# Shaping a helical minibinder against an OmpH family protein

A glutamate sits between a leucine and an aspartate on one helix of the target, placing negative charge right beside a hydrophobic side chain. The target is an OmpH family outer membrane protein from unclassified Flavobacteriales, and the binder is a helical minibinder of 63 residues. All structures and binding outcomes described here are computed rather than measured.

Target sequence: MRYLSIIALITLFSVSSAYAQSKMKFGHINSQELLEAMPEKAEADKALEDFAMQLEKQLQAMSSEYENKIRDYEANSAVMSDIIRQTKEGEIQDLGQRIQSFQQNAQQSLGKKEAEVYQPILDKAKEGIEAVSKEGGYAYVFDSSAGTLLYQPEGDNIIDLVKKKLGITGPPPAPTE

Starting binder sequence: SRARAIKKFLLSMILGQLPNASPAQRPVIQEYARRMQRLIDDDDADGEEALRLFRDFFRALAQ

In silico complex, binder last:
Amino acid sequence: MRYLSIIALITLFSVSSAYAQSKMKFGHINSQELLEAMPEKAEADKALEDFAMQLEKQLQAMSSEYENKIRDYEANSAVMSDIIRQTKEGEIQDLGQRIQSFQQNAQQSLGKKEAEVYQPILDKAKEGIEAVSKEGGYAYVFDSSAGTLLYQPEGDNIIDLVKKKLGITGPPPAPTE
Amino acid sequence: SRARAIKKFLLSMILGQLPNASPAQRPVIQEYARRMQRLIDDDDADGEEALRLFRDFFRALAQ
């Protein structure tokens, strides 16, 4: 009688412990999908587009001036005096060098602008993922954006939890007519 | 089109190589200008695609 009760208690405890045995909790998130959902991304995209438009306008203006100087030189060089010809050739060379320098500086400036407008967004996304992962007891959370996950059950996708942590709501309500 | 200003800037950069291009470089510049123009005309192509094409251009131009 008492041995049966003790054995039943031990058996019941052993079954409960096996079911309570913890498993590592894994999650996944598509970081590109998260970034596209962040409202700051749209503002950064516009800022980068506006900056690129300014660079393109300037380069286009310089290139048009260069082409005009070349065309004018080709049309008139045979009737130019030597000093006028030398002056025009010098102007063309100087503008060509300025265009080349502008191209190098513009490429570098565009890269700097991209980092400037996107880095804070990347930092915020990383912090949100980390916070959700810790709060949810995740051992690991994997980024699925590179296409390296061969199996990613939807129940392990944390993107909605991260959106909630970051204050990203669903789509705005449709306008009422 | 998406990222139109970035794509146009990069096209201007590619075409800006023509004045000083060698005869061997001209076909490369012209080919990549055509490819960038196609990205400008593609409403779905993004700026990342255009930046990858531009990086490939400089590798191809360097031989």

That glutamate is target E49. Each design is compared with the parent sequence, the best one so far, and its edits are carried forward only if it ranks higher. The starting binder has no reliably predicted position on the target.

## 1. R2N and K8V

With R2N and K8V in helix 1, the design ranks lower than the parent sequence. Both edits remove a positive charge, which may be unhelpful against an acidic surface. Neither sequence docks convincingly, however, so there are no contacts to test that idea or separate the edits.

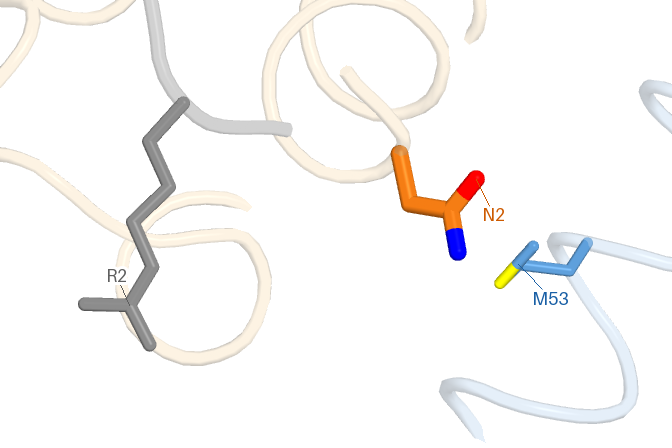
R2N near target M53, with the old binder laid onto the new pose, the old side chain gray, the new one orange and the target residue blue. Only one of the repeated predictions is pictured each time, with dashes for its possible hydrogen bonds; the description keeps to bonds found in a majority of the models.

## 2. I6Y

The helix 1 edit I6Y also ranks lower. It exchanges a branched aliphatic side chain for a larger aromatic one, but the binder's placement is uncertain before and after, leaving the cause open.

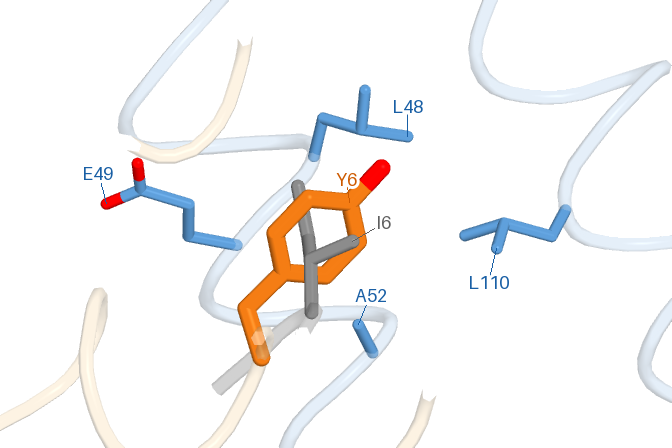
I6Y with target L48, E49, A52 and L110.

## 3. F58R

F58R, in helix 3, ranks higher and gives the new parent sequence. The binder now takes a defined position, with its R58 hydrogen bonding to target Q107. Phenylalanine cannot make that bond, so a polar side chain plausibly suits this spot better.

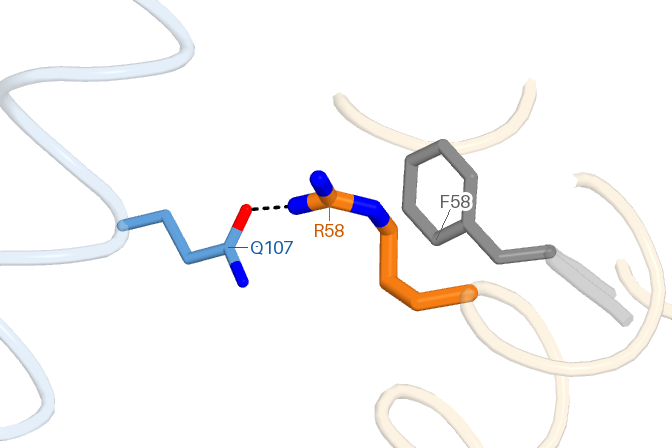
F58R with target Q107.

## 4. A3T

Making A3T in helix 1 lowers the rank. Binder A3 only grazes target E49, yet with threonine the pose becomes unreliable. Threonine branches at its beta carbon and favors helices less than alanine does, so the cost may lie within the binder.

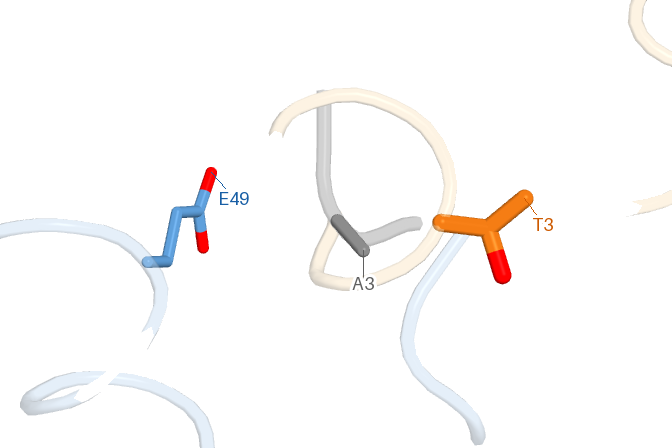
A3T beside target E49.

## 5. I6V and F54S

Together, I6V in helix 1 and F54S in helix 3 rank lower. In the parent sequence, I6 rests against target L48, E49 and A52 and makes a backbone hydrogen bond to E49, while binder F54 lies against target Q107. The variant has no dependable placement. Both edits remove hydrophobic bulk, and either could be responsible.

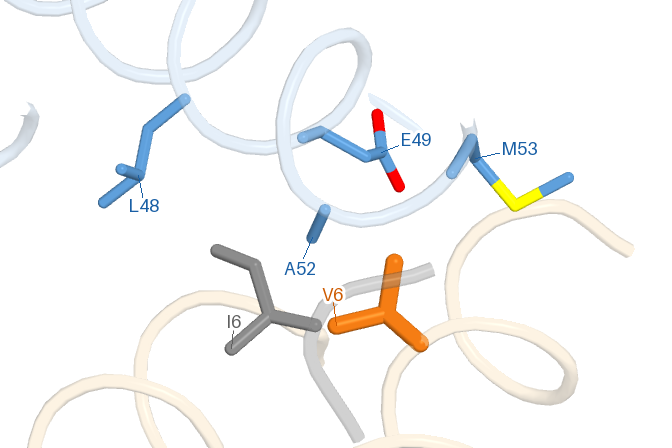
I6V among target L48, E49, A52 and M53.

## 6. R2K

The design with R2K in helix 1 ranks lower. Binder R2 leans on target P175, despite lying near the like charge of target K41, whereas lysine finds no consistent partner. Since the charge is unchanged, arginine's reach or flat guanidinium group may be what counts in this pose.

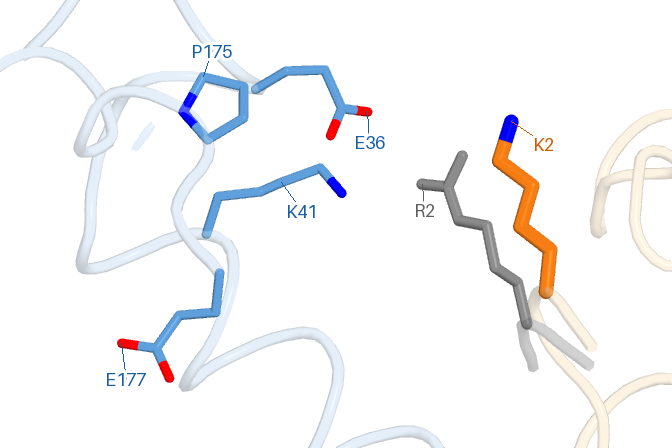
R2K with target E36, K41, P175 and E177.

## 7. I6L

I6L, in helix 1, ranks far higher and is carried forward alongside F58R. Leucine keeps the backbone hydrogen bond to target E49 and the contact with A52, but trades packing against target L48 and E49 for L110. Elsewhere, binder R55 gains a salt bridge to target E114.

The two side chains are isomers, which points to shape as the cause. Leucine branches farther from the backbone, and this probably suits the helix while letting it span target A52 and L110.

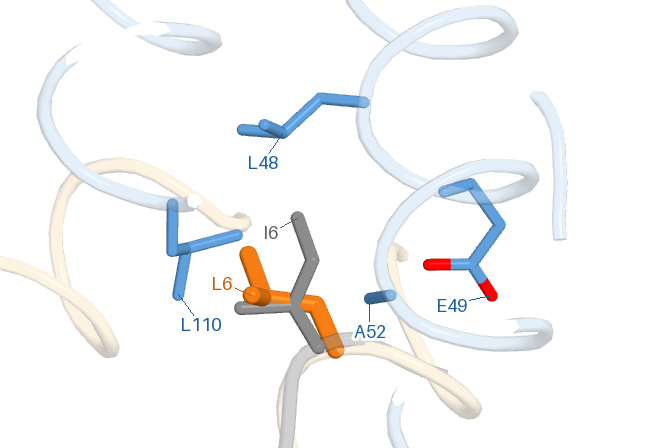
I6L among target L48, E49, A52 and L110.

## 8. M13V and E48R

Combining M13V in helix 1 with E48R in helix 3 raises the rank, and both edits join the parent sequence. Binder M13 contacts target Q103 and Q107, while the shorter valine keeps only Q107. Binder E48 has no lasting partner, but arginine forms a salt bridge with target D45 and rests against P175.

The pose also shifts. Binder R4 and A5 lose their backbone hydrogen bonds to target E49, and binder R2 gains salt bridges to target E49 and D50 plus packing against M53. Reversing a charge near this acidic patch is an appealing explanation, though neither edit is tested alone.

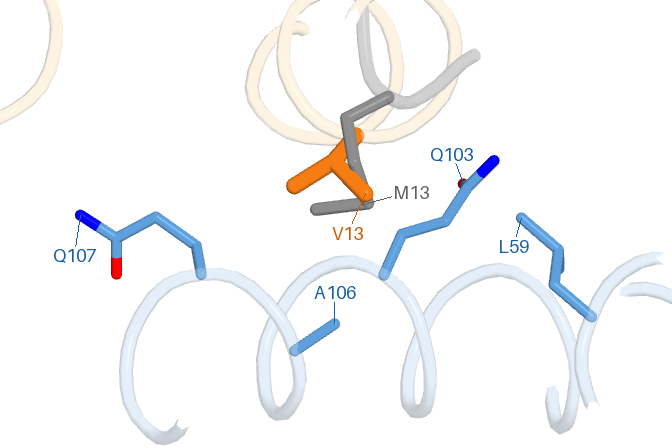
M13V with target L59, Q103, A106 and Q107.

## 9. P19L

P19L, in the loop after helix 1, ranks lower. Both side chains touch target Q100, but the variant loses the backbone hydrogen bond from binder G16 to Q100 and the packing of binder Q17 against target Q104. Proline's rigid ring may help hold these neighbors in place.

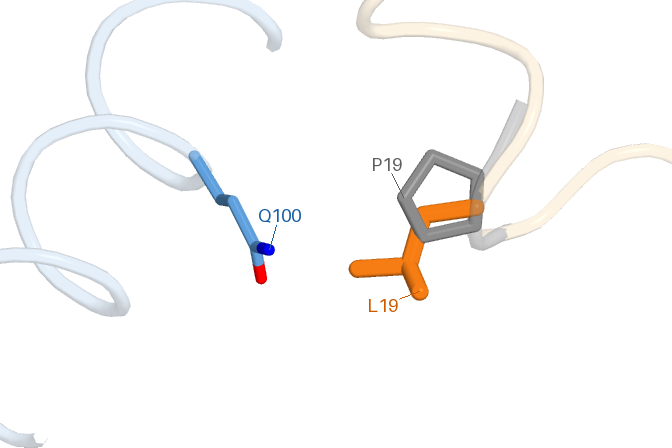
P19L beside target Q100.

## 10. R58P

With R58P in helix 3, the design ranks far lower. In the current parent sequence, R58 lies along target Q107 and G111 and forms a salt bridge with E114. Proline merely brushes Q107. The binder moves, and its R2 leaves target E49, D50 and M53 for salt bridges with E36 and D45, near the like charge of K41. Proline lacks the backbone amide hydrogen a helix relies on, so distortion may add to the lost contacts.

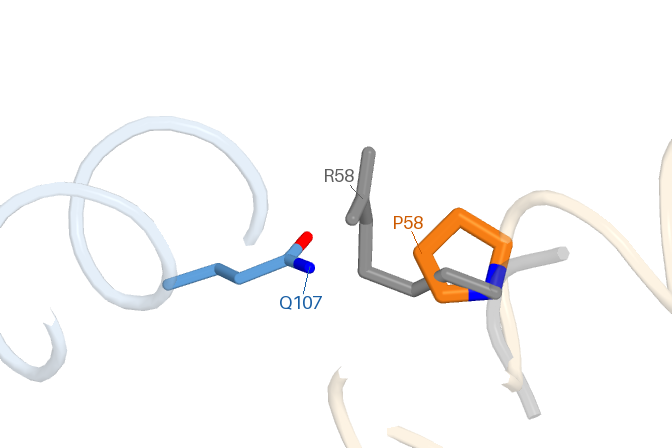
R58P near target Q107, with the old binder laid onto the new pose.

## 11. R48H

R48H, in helix 3, ranks about level with the parent sequence, which keeps its arginine. Histidine gives up the salt bridge to target D45 and the contact with P175, but packs against target D45 and E49 and hydrogen bonds to T176. The new contacts appear to compensate, suggesting that this salt bridge is replaceable.

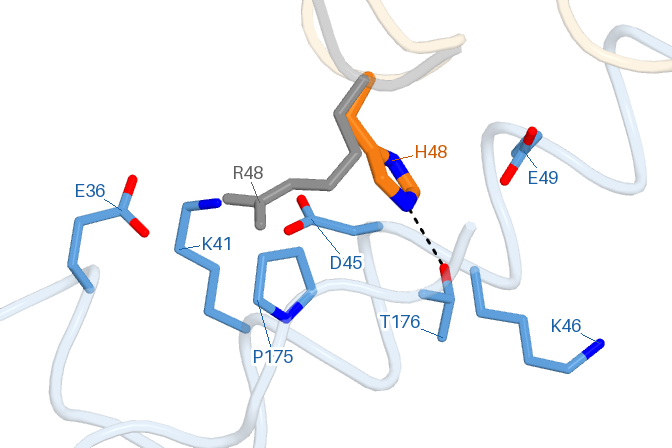
R48H with target residues including D45, E49, P175 and T176.

## 12. L10T

The helix 1 edit L10T ranks far lower. Binder L10 makes only glancing contact with target L110, yet the threonine variant cannot be placed with confidence. So light a contact does not explain the drop. Leucine may instead support the binder's own fold in a way that a smaller, polar side chain cannot.

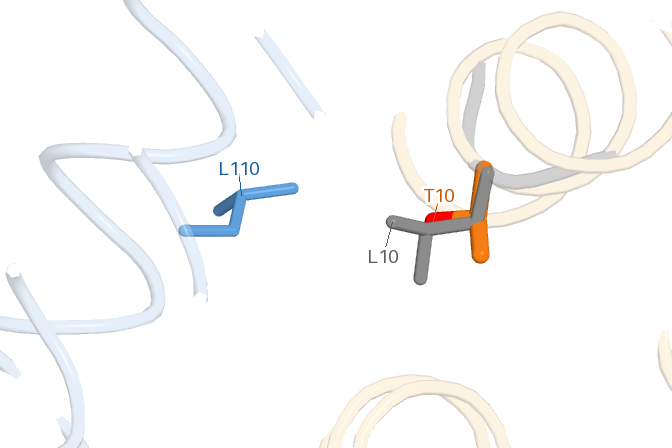
L10T near target L110, with the variant laid onto the earlier design's pose.

## 13. F9I and F54Y

A design carrying F9I in helix 1 and F54Y in helix 3 ranks far lower. Binder F9 covers target L55, E56 and L59, whereas isoleucine reaches L110 in place of L59. Binder F54 contacts target Q107 and L110, and tyrosine retains only Q107. As the pose changes, binder R2 loses target E49, D50 and M53. Either the missing ring at position 9 or the added hydroxyl at position 54 could upset the hydrophobic fit.

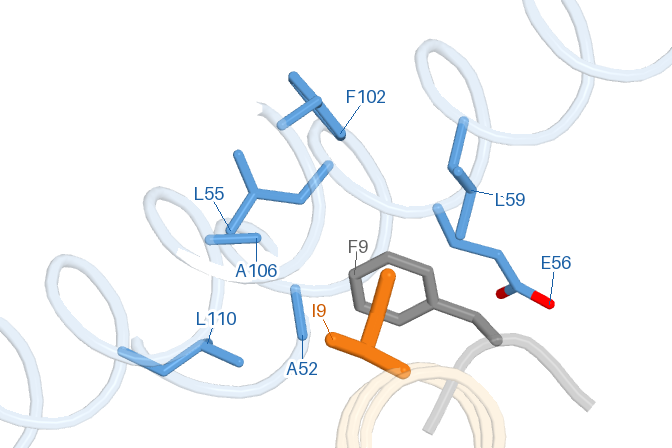
F9I with target residues including L55, E56, L59 and L110.

## 14. L51F

L51F, in helix 3, sends the rank far lower. Leucine fits against target L48 and E49, while phenylalanine contacts target L48, L110, G111 and E114. The binder shifts, and its R2 exchanges target E49, D50 and M53 for E36 and D45, again close to K41. The ring seems to gain its wider contact by displacing the rest of the interface.

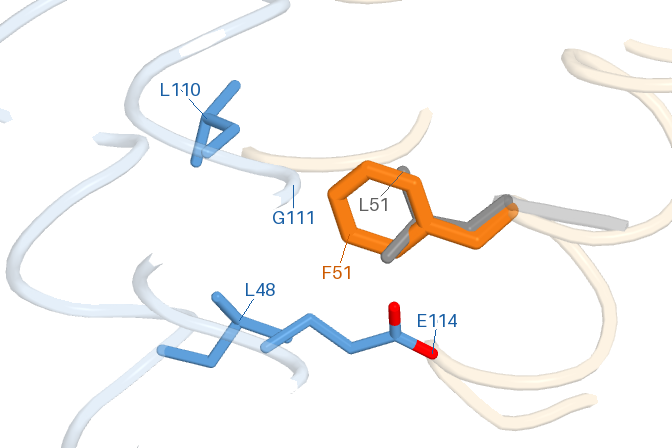
L51F among target L48, L110, G111 and E114, with the old binder laid onto the new pose.

## 15. A5S and R58S

Pairing A5S in helix 1 with R58S in helix 3 leaves the rank essentially unchanged, and neither is kept. Binder position 5 skims target M53 and E56 either way. Serine at position 58 replaces arginine's packing and its salt bridge to target E114 with a hydrogen bond to target Q107. Arginine makes such a bond in design 3, so a polar contact with Q107 may be enough here.

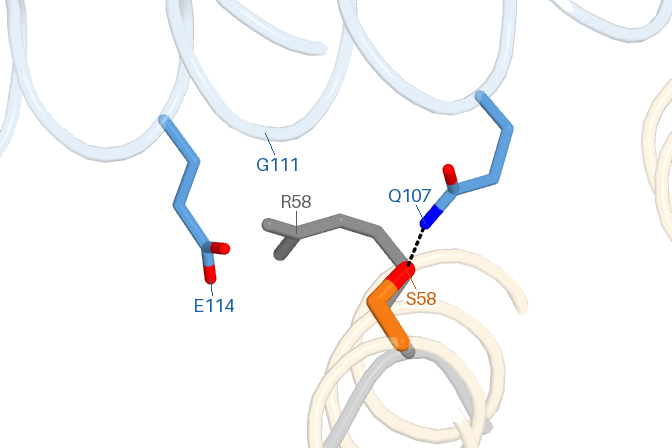
R58S with target Q107, G111 and E114.

## 16. R2K

On the current parent sequence, R2K ranks about the same and is not adopted. Arginine pairs with target E49 and D50 and lies against M53. Lysine keeps the D50 salt bridge, adds one to target E177 and packs against E49 and M53. Unlike in design 6, it now has acidic partners, which probably explains why the same edit fares differently.

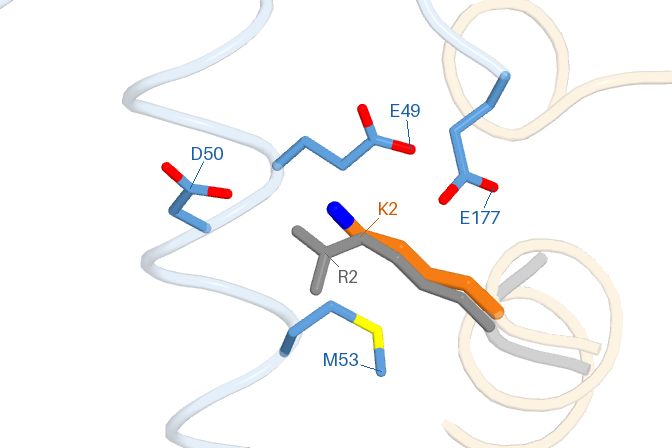
R2K with target E49, D50, M53 and E177.

## 17. A5S

A5S alone makes no appreciable difference to the rank, so alanine stays. Both small side chains lightly touch target M53 and E56 from helix 1. This suggests that R58S is also close to neutral in design 15, with no large effect hidden by its partner edit.

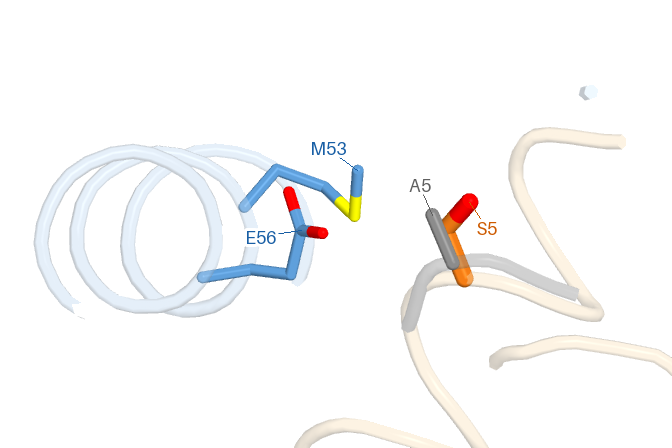
A5S beside target M53 and E56.

## 18. G47D

Introducing G47D into helix 3 gives a design that ranks far lower. Glycine scarcely meets target E49, while aspartate presses a second negative charge against it. In the altered pose, binder R2 loses its salt bridge to E49, and binder L6 loses packing against target E49 and M53. Binder A5 gains contacts with target E49, A52 and M53, apparently too little to compensate. Repulsion and crowding are both plausible causes.

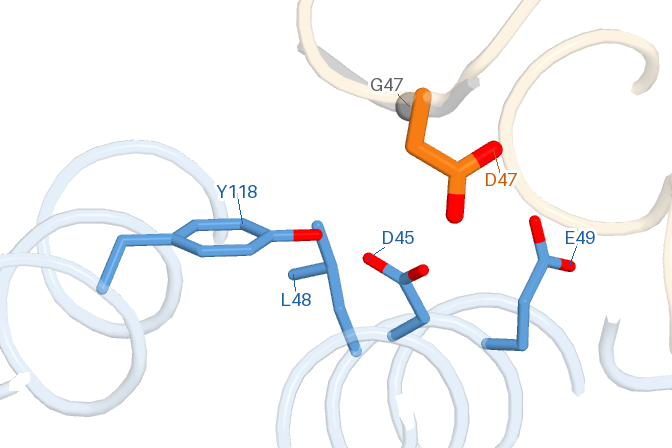
G47D near target D45, L48, E49 and Y118, with the old binder laid onto the new pose.

## 19. G16S and R58I

G16S in helix 1 and R58I in helix 3 together rank far lower. Binder G16 makes backbone hydrogen bonds to target Q100 and Q104, whereas serine simply rests against target Q103. Hydrogen bonds from binder S12 to Q103, and from binder Q17 to Q103 and Q104, also disappear. Isoleucine at position 58 keeps only the contact with target Q107.

A side chain at position 16 may prevent close approach to the glutamines. Yet isoleucine lacks the polarity shared by arginine and serine at position 58, so either edit could contribute.

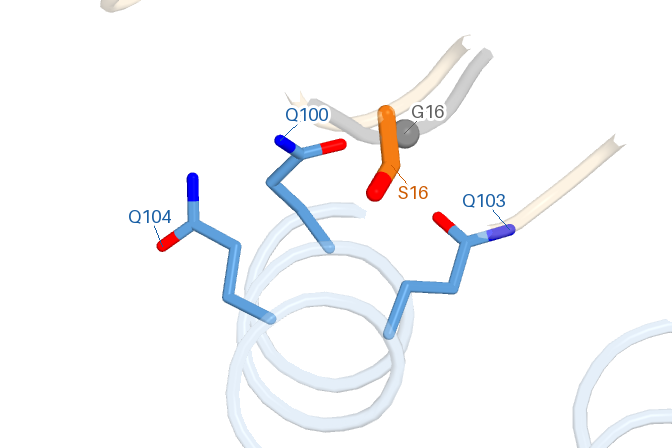
G16S with target Q100, Q103 and Q104.

## The resulting binder

Design 8 is the best overall. It carries I6L, M13V, E48R and F58R, ranks far higher than the start and has a confidently predicted interface.

Final binder sequence: SRARALKKFLLSVILGQLPNASPAQRPVIQEYARRMQRLIDDDDADGREALRLFRDFRRALAQ

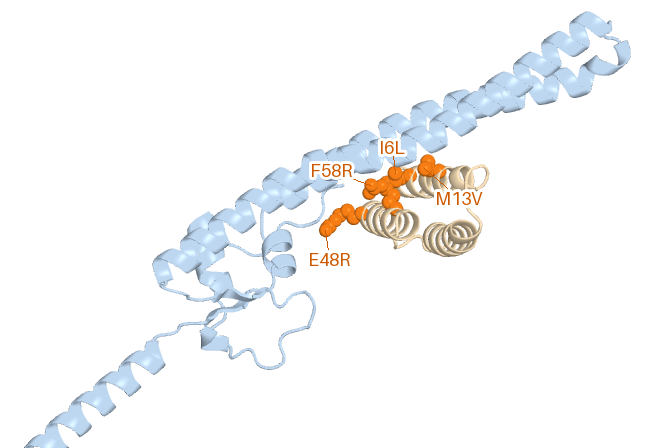
The whole final complex, with the target pale blue, the binder pale orange and the side chains that differ from the start shown as orange spheres.

## What this target wants from a binder

The predictions favor a closely fitted hydrophobic center built from helices 1 and 3. Binder L6 lies against target E49, A52 and M53, and leucine here gives the clearest gain from a single edit. Binder L51 meets target L48 and E49 and is much preferred to phenylalanine. Binder F9 covers target L55, E56 and L59, and binder F54 meets target Q107 and L110, although both rings are tested only in paired edits. Binder L10 is worth keeping despite its light contact.

Around the target's acidic D45, E49 and D50, the models favor basic or polar partners: arginine or lysine at binder position 2, and arginine or histidine at position 48. Binder R55 and R58 pair with target E114, though a serine at position 58 that bonds to target Q107 does about as well. Binder S12, G16 and Q17 hydrogen bond to the target's glutamine cluster of Q100, Q103 and Q104, while binder V13 rests on target Q107 and binder P19 on target Q100.

The predictions disfavor aspartate at binder position 47 next to target E49, proline at position 58 within helix 3, threonine at position 3 or 10, and leucine in place of the loop proline. Above all, they favor side chains that fit locally while leaving the contacts elsewhere on the interface intact.